# Designing a minibinder against catechol 2,3-dioxygenase

The target is catechol 2,3-dioxygenase from Cohnella.

Target sequence: MTYRIHIALNVSDVAASAEFYARLLGSPPDKRSEGFAKFEPAGIALNLALIQRGETARPASGHGDINHLGLQQRSAEEVRAEAARLREAGLAPVPDVSLSGEERVLLYDPDGNEWEIFYATALRAPQAPDAPTSQEERDRPRGAGETEPDGSRRAGRD

Starting binder sequence: GKSPLEIIKEAYEKAKKSGKALAIRLKTEDGNVYILYKTADLLMIIKRIGSNSDKEIIANNAKELTADEVVEKVKKAIGGKEIIEAKLLNPVDQ

Backbone model:
């Protein structure tokens, strides 16, 4: 899979939000103009845009609103390390009591959008954005002339 | 030691001076737990309800509030209950 997630946020003050997201993502914005900032951090499959819309007291409420956003980690130790980095950067990650087998901290951006930095044992571990997938190599179809029980001929593709 | 209100006021002033975010865990006399959370402009109360949280923005001019005003907004948001413990969750010193 080669997609990158694109998120565009309405923000009350792009300068304040750009400072927050530079600390959260660990890199400065890749583009900055009047009322706009964009982040394409290395190592995260994310394109994040900030669009200034004036003052916002809190996220809009109603059906369809985004409840929260998250950055999934590979282990509970990584969540704790990330929380420490974020505190050093002047942010305030708050520990959250979660279900068994989870580790989570919460952050809030200047407009009150919730971000979680988390690990859960039941979820697939995150993968580097440019890492080749070896699962497709192991799932290589059988040789030509074999018939699969379900009749699928797609088993012969690379 | 310092009273819970003194902890809140001192931490708030340090966070304003340093420009850092602020998170303080509060316990009230009835056993409820809240987080007082400050970003640059927002002041929020986050109530823990089991594995969920409910958040309320209690001010959108946090940079302009005095520590006394912050305490009054916190008291209102928690229904006037007595705060029996306050614990700073992040460093606010330079």
């Amino acid at each position: 899979m080669t997609y990158r997630i694109h998120i565009a946020l309405n923000v009350s003050d792009v300068a304040a939000s750009a400072e927050f997201y530079a600390r959260l993502l660990g890199s400065p914005p890749d583009k900055r103009s009047e009322g706009f900032a964009k982040f394409e951090p290395a190592g995260i499959a994310l394109n994040l845009a900030l669009i200034q819309r004036g003052e916002t007291a809190r996220p809009a409420s109603g059906h369809g609103d985004i409840n929260h956003l998250g950055l999934q980690q590979r282990s509970a130790e990584e969540v704790r390390a990330e929380a420490a980095r974020l505190r050093e950067a002047g942010l305030a990650p708050v520990p959250d009591v979660s279900l068994s087998g989870e580790e989570r901290v919460l952050l809030y951006d200047p407009d009150g959008n919730e971000w979680e930095i988390f690990y859960a044992t039941a979820l697939r571990a995150p993968q580097a954005p440019d890492a080749p997938t070896s699962q497709e190599e192991r799932d290589r179809p059988r040789g030509a002339g074999e018939t699969e029980p379900d009749g699928s001929r797609r088993a012969g593709r690379d | 030691g310092k009273s819970p209100l003194e902890i809140i006021k001192e931490a708030y002033e340090k966070a304003k001076k340093s420009g850092k975010a602020l998170a303080i865990r509060l316990k009230t006399e009835d056993g409820n737990v809240y987080i007082l959370y400050k970003t640059a402009d927002l002041l929020m109360i986050i109530k823990r309800i089991g594995s969920n949280s409910d958040k309320e923005i209690i001010a959108n001019n946090a940079k302009e509030l005095t520590a006394d005003e912050v305490v009054e907004k916190v008291k209102k948001a928690i229904g006037g209950k007595e705060i029996i413990e306050a614990k700073l969750l992040n460093p606010v010193d330079q």

Every structure described here, and every gain, loss or tie in binding, is a computed estimate rather than a measurement.

## Round 1: Y37L and S51I

Is the variant carrying Y37L and S51I a stronger binder than the starting design?

Prediction: No, it is weaker, and the start remains the parent sequence. Y37, on the binder's second strand, hydrogen-bonds to the backbone of target A92 and lies against A92, V94 and Y108. The binder's loop residue S51 only grazes target V97. The variant cannot be placed reliably on the target. Leucine lacks tyrosine's ring and hydroxyl, making Y37L the likelier cause, though the changes are not tested separately.

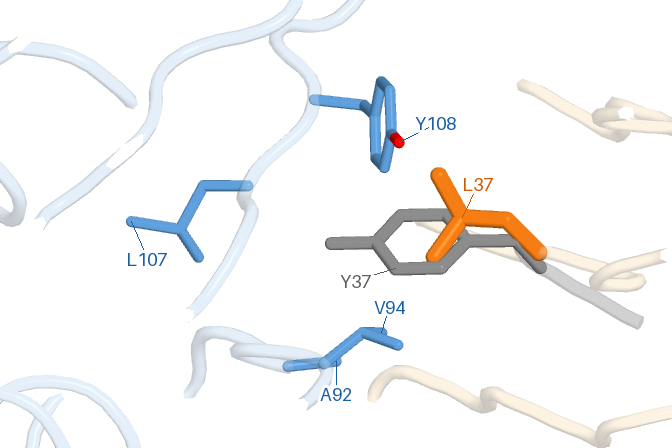
Y37L near target A92, V94, L107 and Y108, with the old side chain in gray, the new one in orange and target residues in blue. The close-ups each come from a single predicted structure, whose polar contacts are dashed; the text counts only contacts that most of the models share.

## Round 2: T39N and L42V

Might T39N with L42V be expected to bind the target more poorly?

Prediction: Yes, poorer binding is expected, and both changes are dropped. Binder T39, on the second strand, brushes target Y108, D109 and P110, while L42, on the third, rests against P110 and D111. No dependable binding pose emerges for the variant. Valine may be too short to cover the proline, or asparagine too polar beside it.

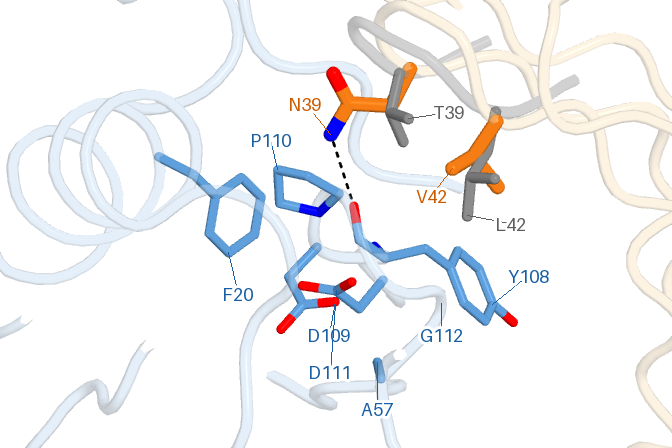
T39N and L42V near target F20, Y108, D109, P110 and D111.

## Round 3: K55L

Would the K55L variant outcompete the parent sequence for the target?

Prediction: Plausibly not; they look evenly matched, so the parent sequence stays. K55, on the binder's fourth strand, leans on target Y108. Leucine keeps that contact and also reaches G62 and H63, without evident benefit. The hydrocarbon part of lysine may therefore matter more here than its charge.

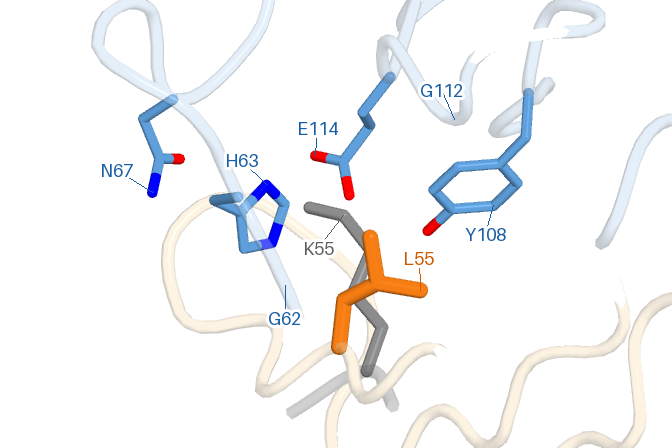
K55L near target G62, H63, Y108 and G112.

## Round 4: M44Y

If we introduce M44Y, should we expect the binder to improve?

Prediction: No, expect a large decline; the change is discarded. M44, on the binder's third strand, nestles against target Y108. With tyrosine there, the modelled complex becomes unreliable. A flexible methionine can mould itself around the target's ring, whereas a broad, rigid side chain probably has too little room.

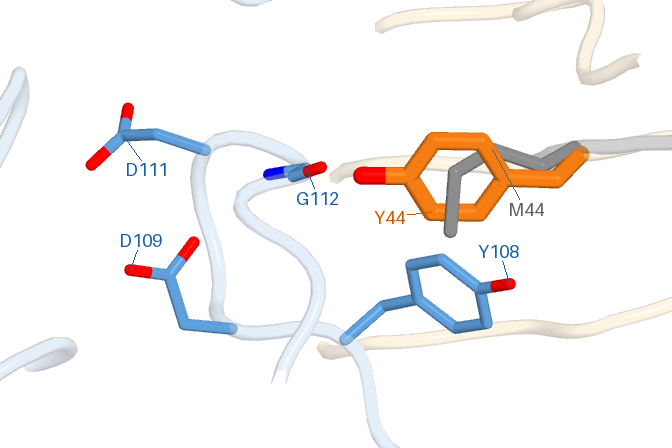
M44Y, laid onto the earlier design's pose, near target Y108, D109, D111 and G112.

## Round 5: I49D and N60D

Is the variant with I49D and N60D an improvement over the parent sequence for binding the target?

Prediction: Yes, an improvement, and it becomes the parent sequence. Binder position 49, on the third strand, has no lasting contact with the target before or after. In a binder loop, N60 skims target A57, and D60 skims R58 instead. An aspartate near an arginine could be electrostatically helpful, but such faint contacts do not explain the gain or show which change provides it.

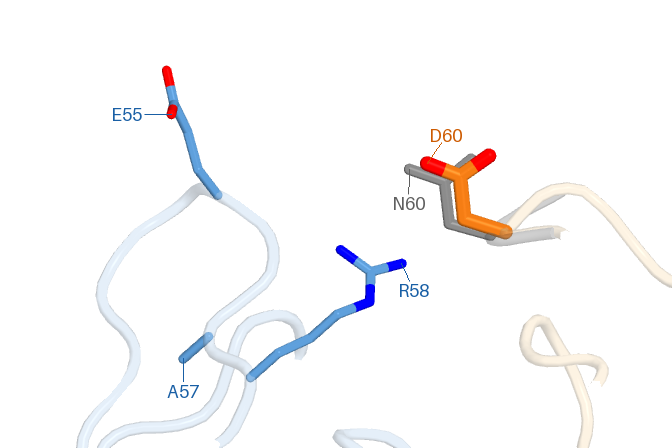
N60D near target E55, A57 and R58.

## Round 6: A23M

Does A23M do anything to binding at all?

Prediction: Yes, it weakens it greatly, and alanine is retained. A23, on the binder's first strand, lightly meets target A92 and V94. The methionine variant finds no trustworthy pose. Light contact need not mean spare room: a longer side chain may crowd this stretch of the target or the binder's own neighbouring residues.

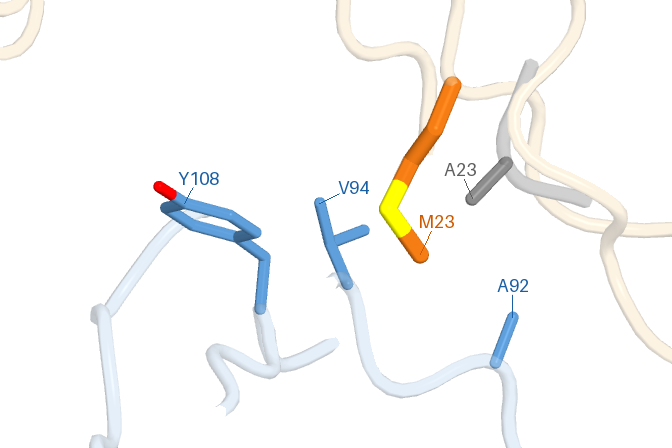
A23M near target A92, V94 and Y108.

## Round 7: L89R

Is the L89R variant a stronger binder?

Prediction: No, it is a weaker binder and is set aside. L89, on the binder's fifth strand, grazes target R87, V94 and P95; arginine grazes only P95. Binder K20 and A21 also lose hold of target G90, including A21's backbone hydrogen bond, and binder P91 leaves target R87. A positive charge near R87 and the nonpolar V94 may loosen this whole edge.

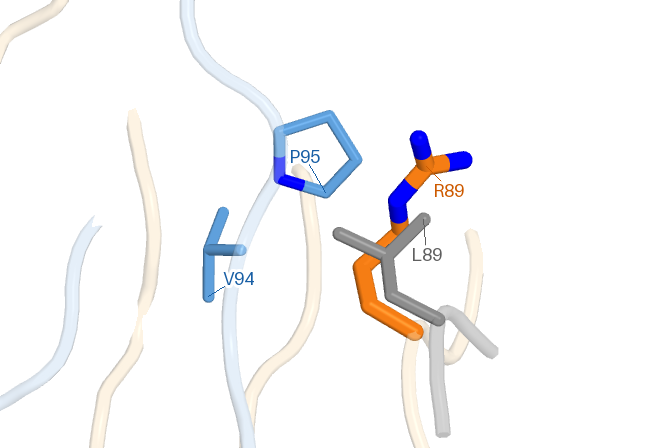
L89R near target V94 and P95.

## Round 8: I35F and N90L

Might I35F with N90L be expected to bind the target more poorly?

Prediction: Yes, poorer binding is expected, so the parent sequence stands. Binder position 35, on the second strand, still meets target V94, and position 90, on the fifth, still meets A92. The losses lie elsewhere: binder K20 and A21 separate from target G90 and L91, breaking the backbone hydrogen bond. Added bulk at either position could be nudging that loop away.

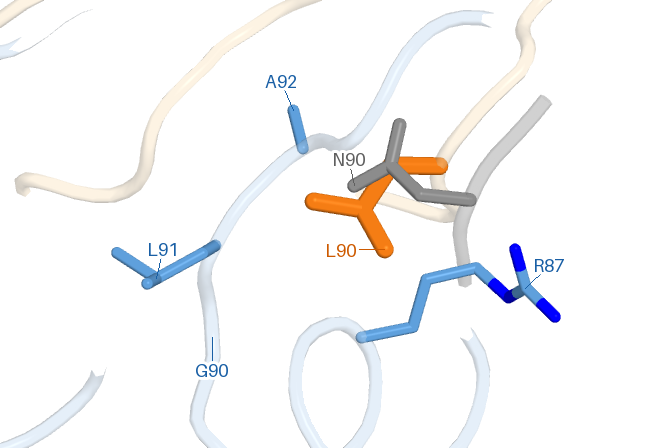
N90L near target R87, G90, L91 and A92.

## Round 9: A21D

Would the A21D variant outcompete the parent sequence for the target?

Prediction: Yes, plausibly by a wide margin, and it becomes the parent sequence. This binder loop residue keeps its backbone hydrogen bond to target G90 and its contact with L91, while letting go of A92. The backbone of binder G19 now hydrogen-bonds to target R23, and binder A40 settles against P110. Meanwhile, binder Y37 loses its hydrogen bond to A92, and L42 leaves D111.

Aspartate may steady the loop or suit the positive charge of target R23. It forms no salt bridge, however, and the contacts only partly account for so large a gain.

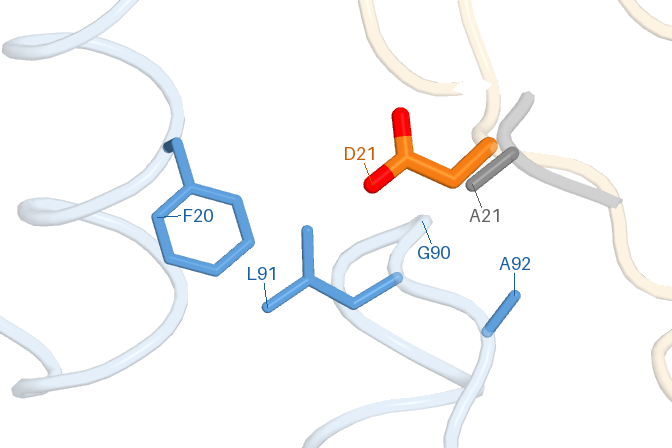
A21D near target F20, G90, L91 and A92.

## Round 10: K55Q and N90H

If we introduce K55Q and N90H, should we expect the binder to improve?

Prediction: No, expect a steep decline; neither change is kept. Binder K55 now both touches target Y108 and hydrogen-bonds to the backbone of G112. Glutamine keeps only the hydrogen bond. At binder position 90, histidine trades target A92 for R87. Hydrogen bonds from binder G19 to target R23 and from binder R48 to the backbone of target P95 disappear, although Y37 regains its bond to A92.

Since leucine at 55 retains Y108 and is tolerated, losing that contact may matter, but the histidine could be equally responsible.

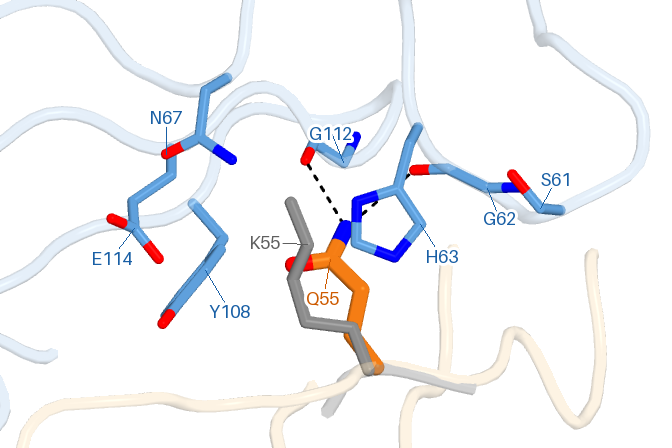
K55Q near target N67, Y108, G112 and E114.

## Round 11: K87E

Is the K87E variant an improvement over the parent sequence for binding the target?

Prediction: No, it is a step backward, and lysine stays. Neither side chain at this fifth-strand binder position holds onto the target, so the effect appears indirect. Binder G19 loses target R23, A40 loses P110, and binder D41 comes close to the similarly negative target D13. Y37 recovers its bond to A92 and T39 meets Y108, apparently without compensating. How the charge reversal causes these adjustments is unclear.

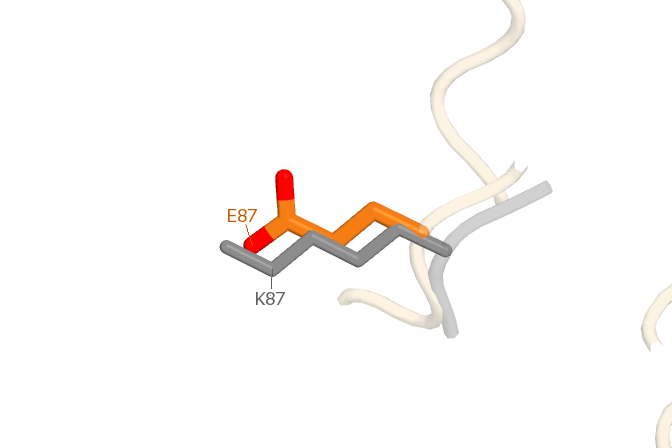
K87E, with no target residue close enough to be drawn.

## Round 12: Y37W and P91L

Does combining Y37W and P91L do anything to binding at all?

Prediction: Yes, it weakens it sharply, and the pair is rejected. Binder Y37 lies against target A92, V94, L107 and Y108 and hydrogen-bonds to the Y108 backbone. Tryptophan keeps only side-by-side contact with Y108. In the binder's last loop, P91 rests on target R87, whereas leucine finds no stable partner.

The binder shifts position, picking up target V97 and R58 but losing its loop's attachment to G90 and R23. An oversized ring, the loss of proline's rigidity, or both could drive the movement.

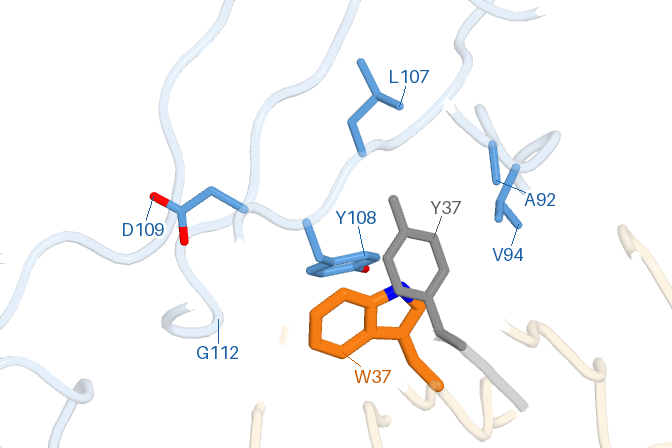
Y37W near target A92, V94, L107 and Y108.

## Round 13: I35V and R48N

Is the variant with I35V and R48N a stronger binder?

Prediction: No, it is weaker, leaving the parent sequence in place. Valine at binder position 35 preserves contact with target V94. R48, on the binder's third strand, forms a salt bridge with target D96 and a hydrogen bond to the P95 backbone. Short, neutral asparagine gives up both and merely brushes V97. That is the likelier cause, although binder D41 also approaches target D13 again.

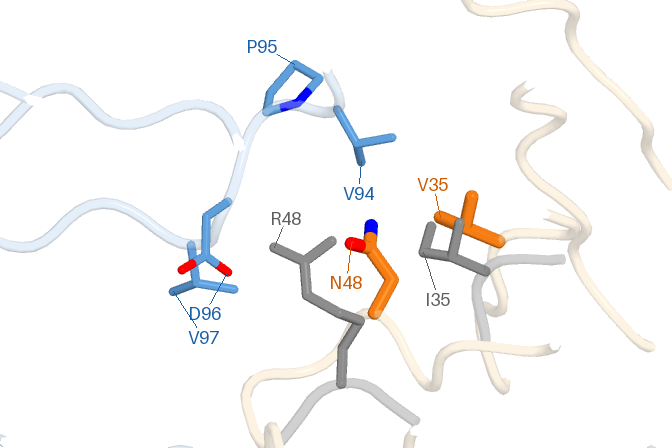
I35V and R48N near target V94, P95, D96 and V97.

## Round 14: T39V and N90G

Might T39V with N90G be expected to bind the target more poorly?

Prediction: No; it should bind better, and it becomes the parent sequence. Binder T39 touches target D109, while valine also reaches F20 and P110. Swapping a hydroxyl for a methyl plausibly suits those nonpolar rings. Glycine at binder position 90 only skims target R87 and A92, perhaps letting the chain settle closer.

Binder Y37 regains its bond to A92, L42 returns to D111, and M44 meets G112, while the hydrogen bonds from G19 to R23 and R48 to P95 go. Neither change can be credited alone.

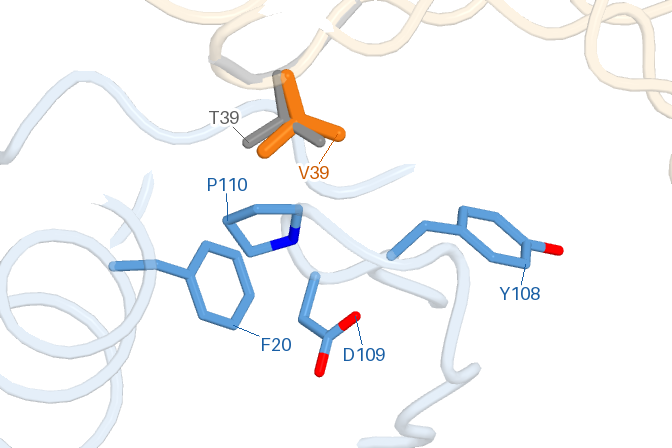
T39V near target F20, Y108, D109 and P110.

## Round 15: Y37S and R48M

Would the variant with Y37S and R48M outcompete the parent sequence for the target?

Prediction: No, plausibly it would lose, so it is not adopted. Binder Y37 hydrogen-bonds to the backbones of target A92 and Y108 and also covers V94 and L107; serine just grazes Y108. Binder R48 forms salt bridges with target D96 and E114 and touches L106; uncharged methionine only brushes D96. Binder S53 also loses its hydrogen bonds to target Y108 and E114. Either change could account for the decline.

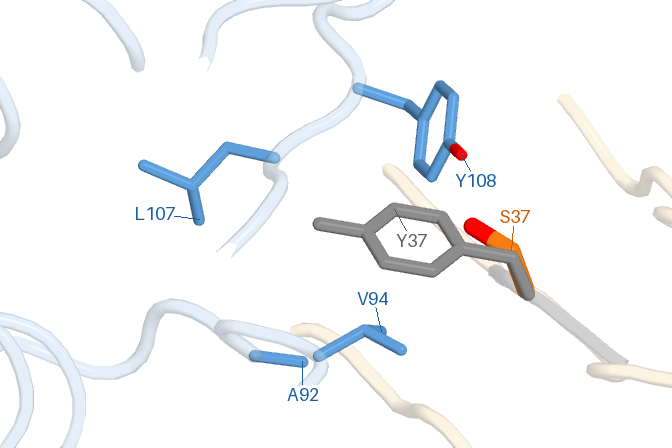
Y37S near target A92, V94, L107 and Y108.

## The resulting design

The best design comes from round 14 and carries A21D, T39V, I49D, N60D and N90G. It is predicted to bind far better than the start, with a confidently modelled interface.

Final binder sequence: GKSPLEIIKEAYEKAKKSGKDLAIRLKTEDGNVYILYKVADLLMIIKRDGSNSDKEIIADNAKELTADEVVEKVKKAIGGKEIIEAKLLGPVDQ

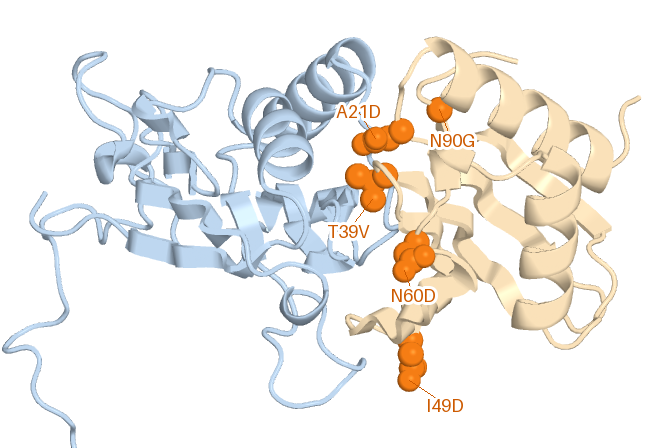
The whole final complex, with the target in pale blue, the binder in pale orange and side chains that differ from the start as orange spheres.

## What does this target want from a binder?

The predictions favor a close-fitting, largely nonpolar sheet around target Y108 and V94. Binder Y37 is central, combining a ring with backbone hydrogen bonds; variants containing leucine, serine or tryptophan there all fare worse, though each has a second change. Flexible M44, I46 and K55 flank target Y108, with leucine an acceptable substitute at 55. Binder I35 and L89 cover V94, while V39 and L42 cover P110.

Around that core, the predictions favor a long, positive side chain at binder position 48 for target D96 and E114, supported by hydrogen bonds from S53. They favor aspartate at 21, whose backbone bonds to target G90, and proline at 91 against target R87. Aspartates at 49 and 60 are supported only as a pair, as are valine at 39 and glycine at 90.

They argue against a long side chain at binder position 23, tyrosine at 44, arginine at 89 and glutamate at 87, and more tentatively against bulk at 90 or any change that pulls the binder's loop off target G90.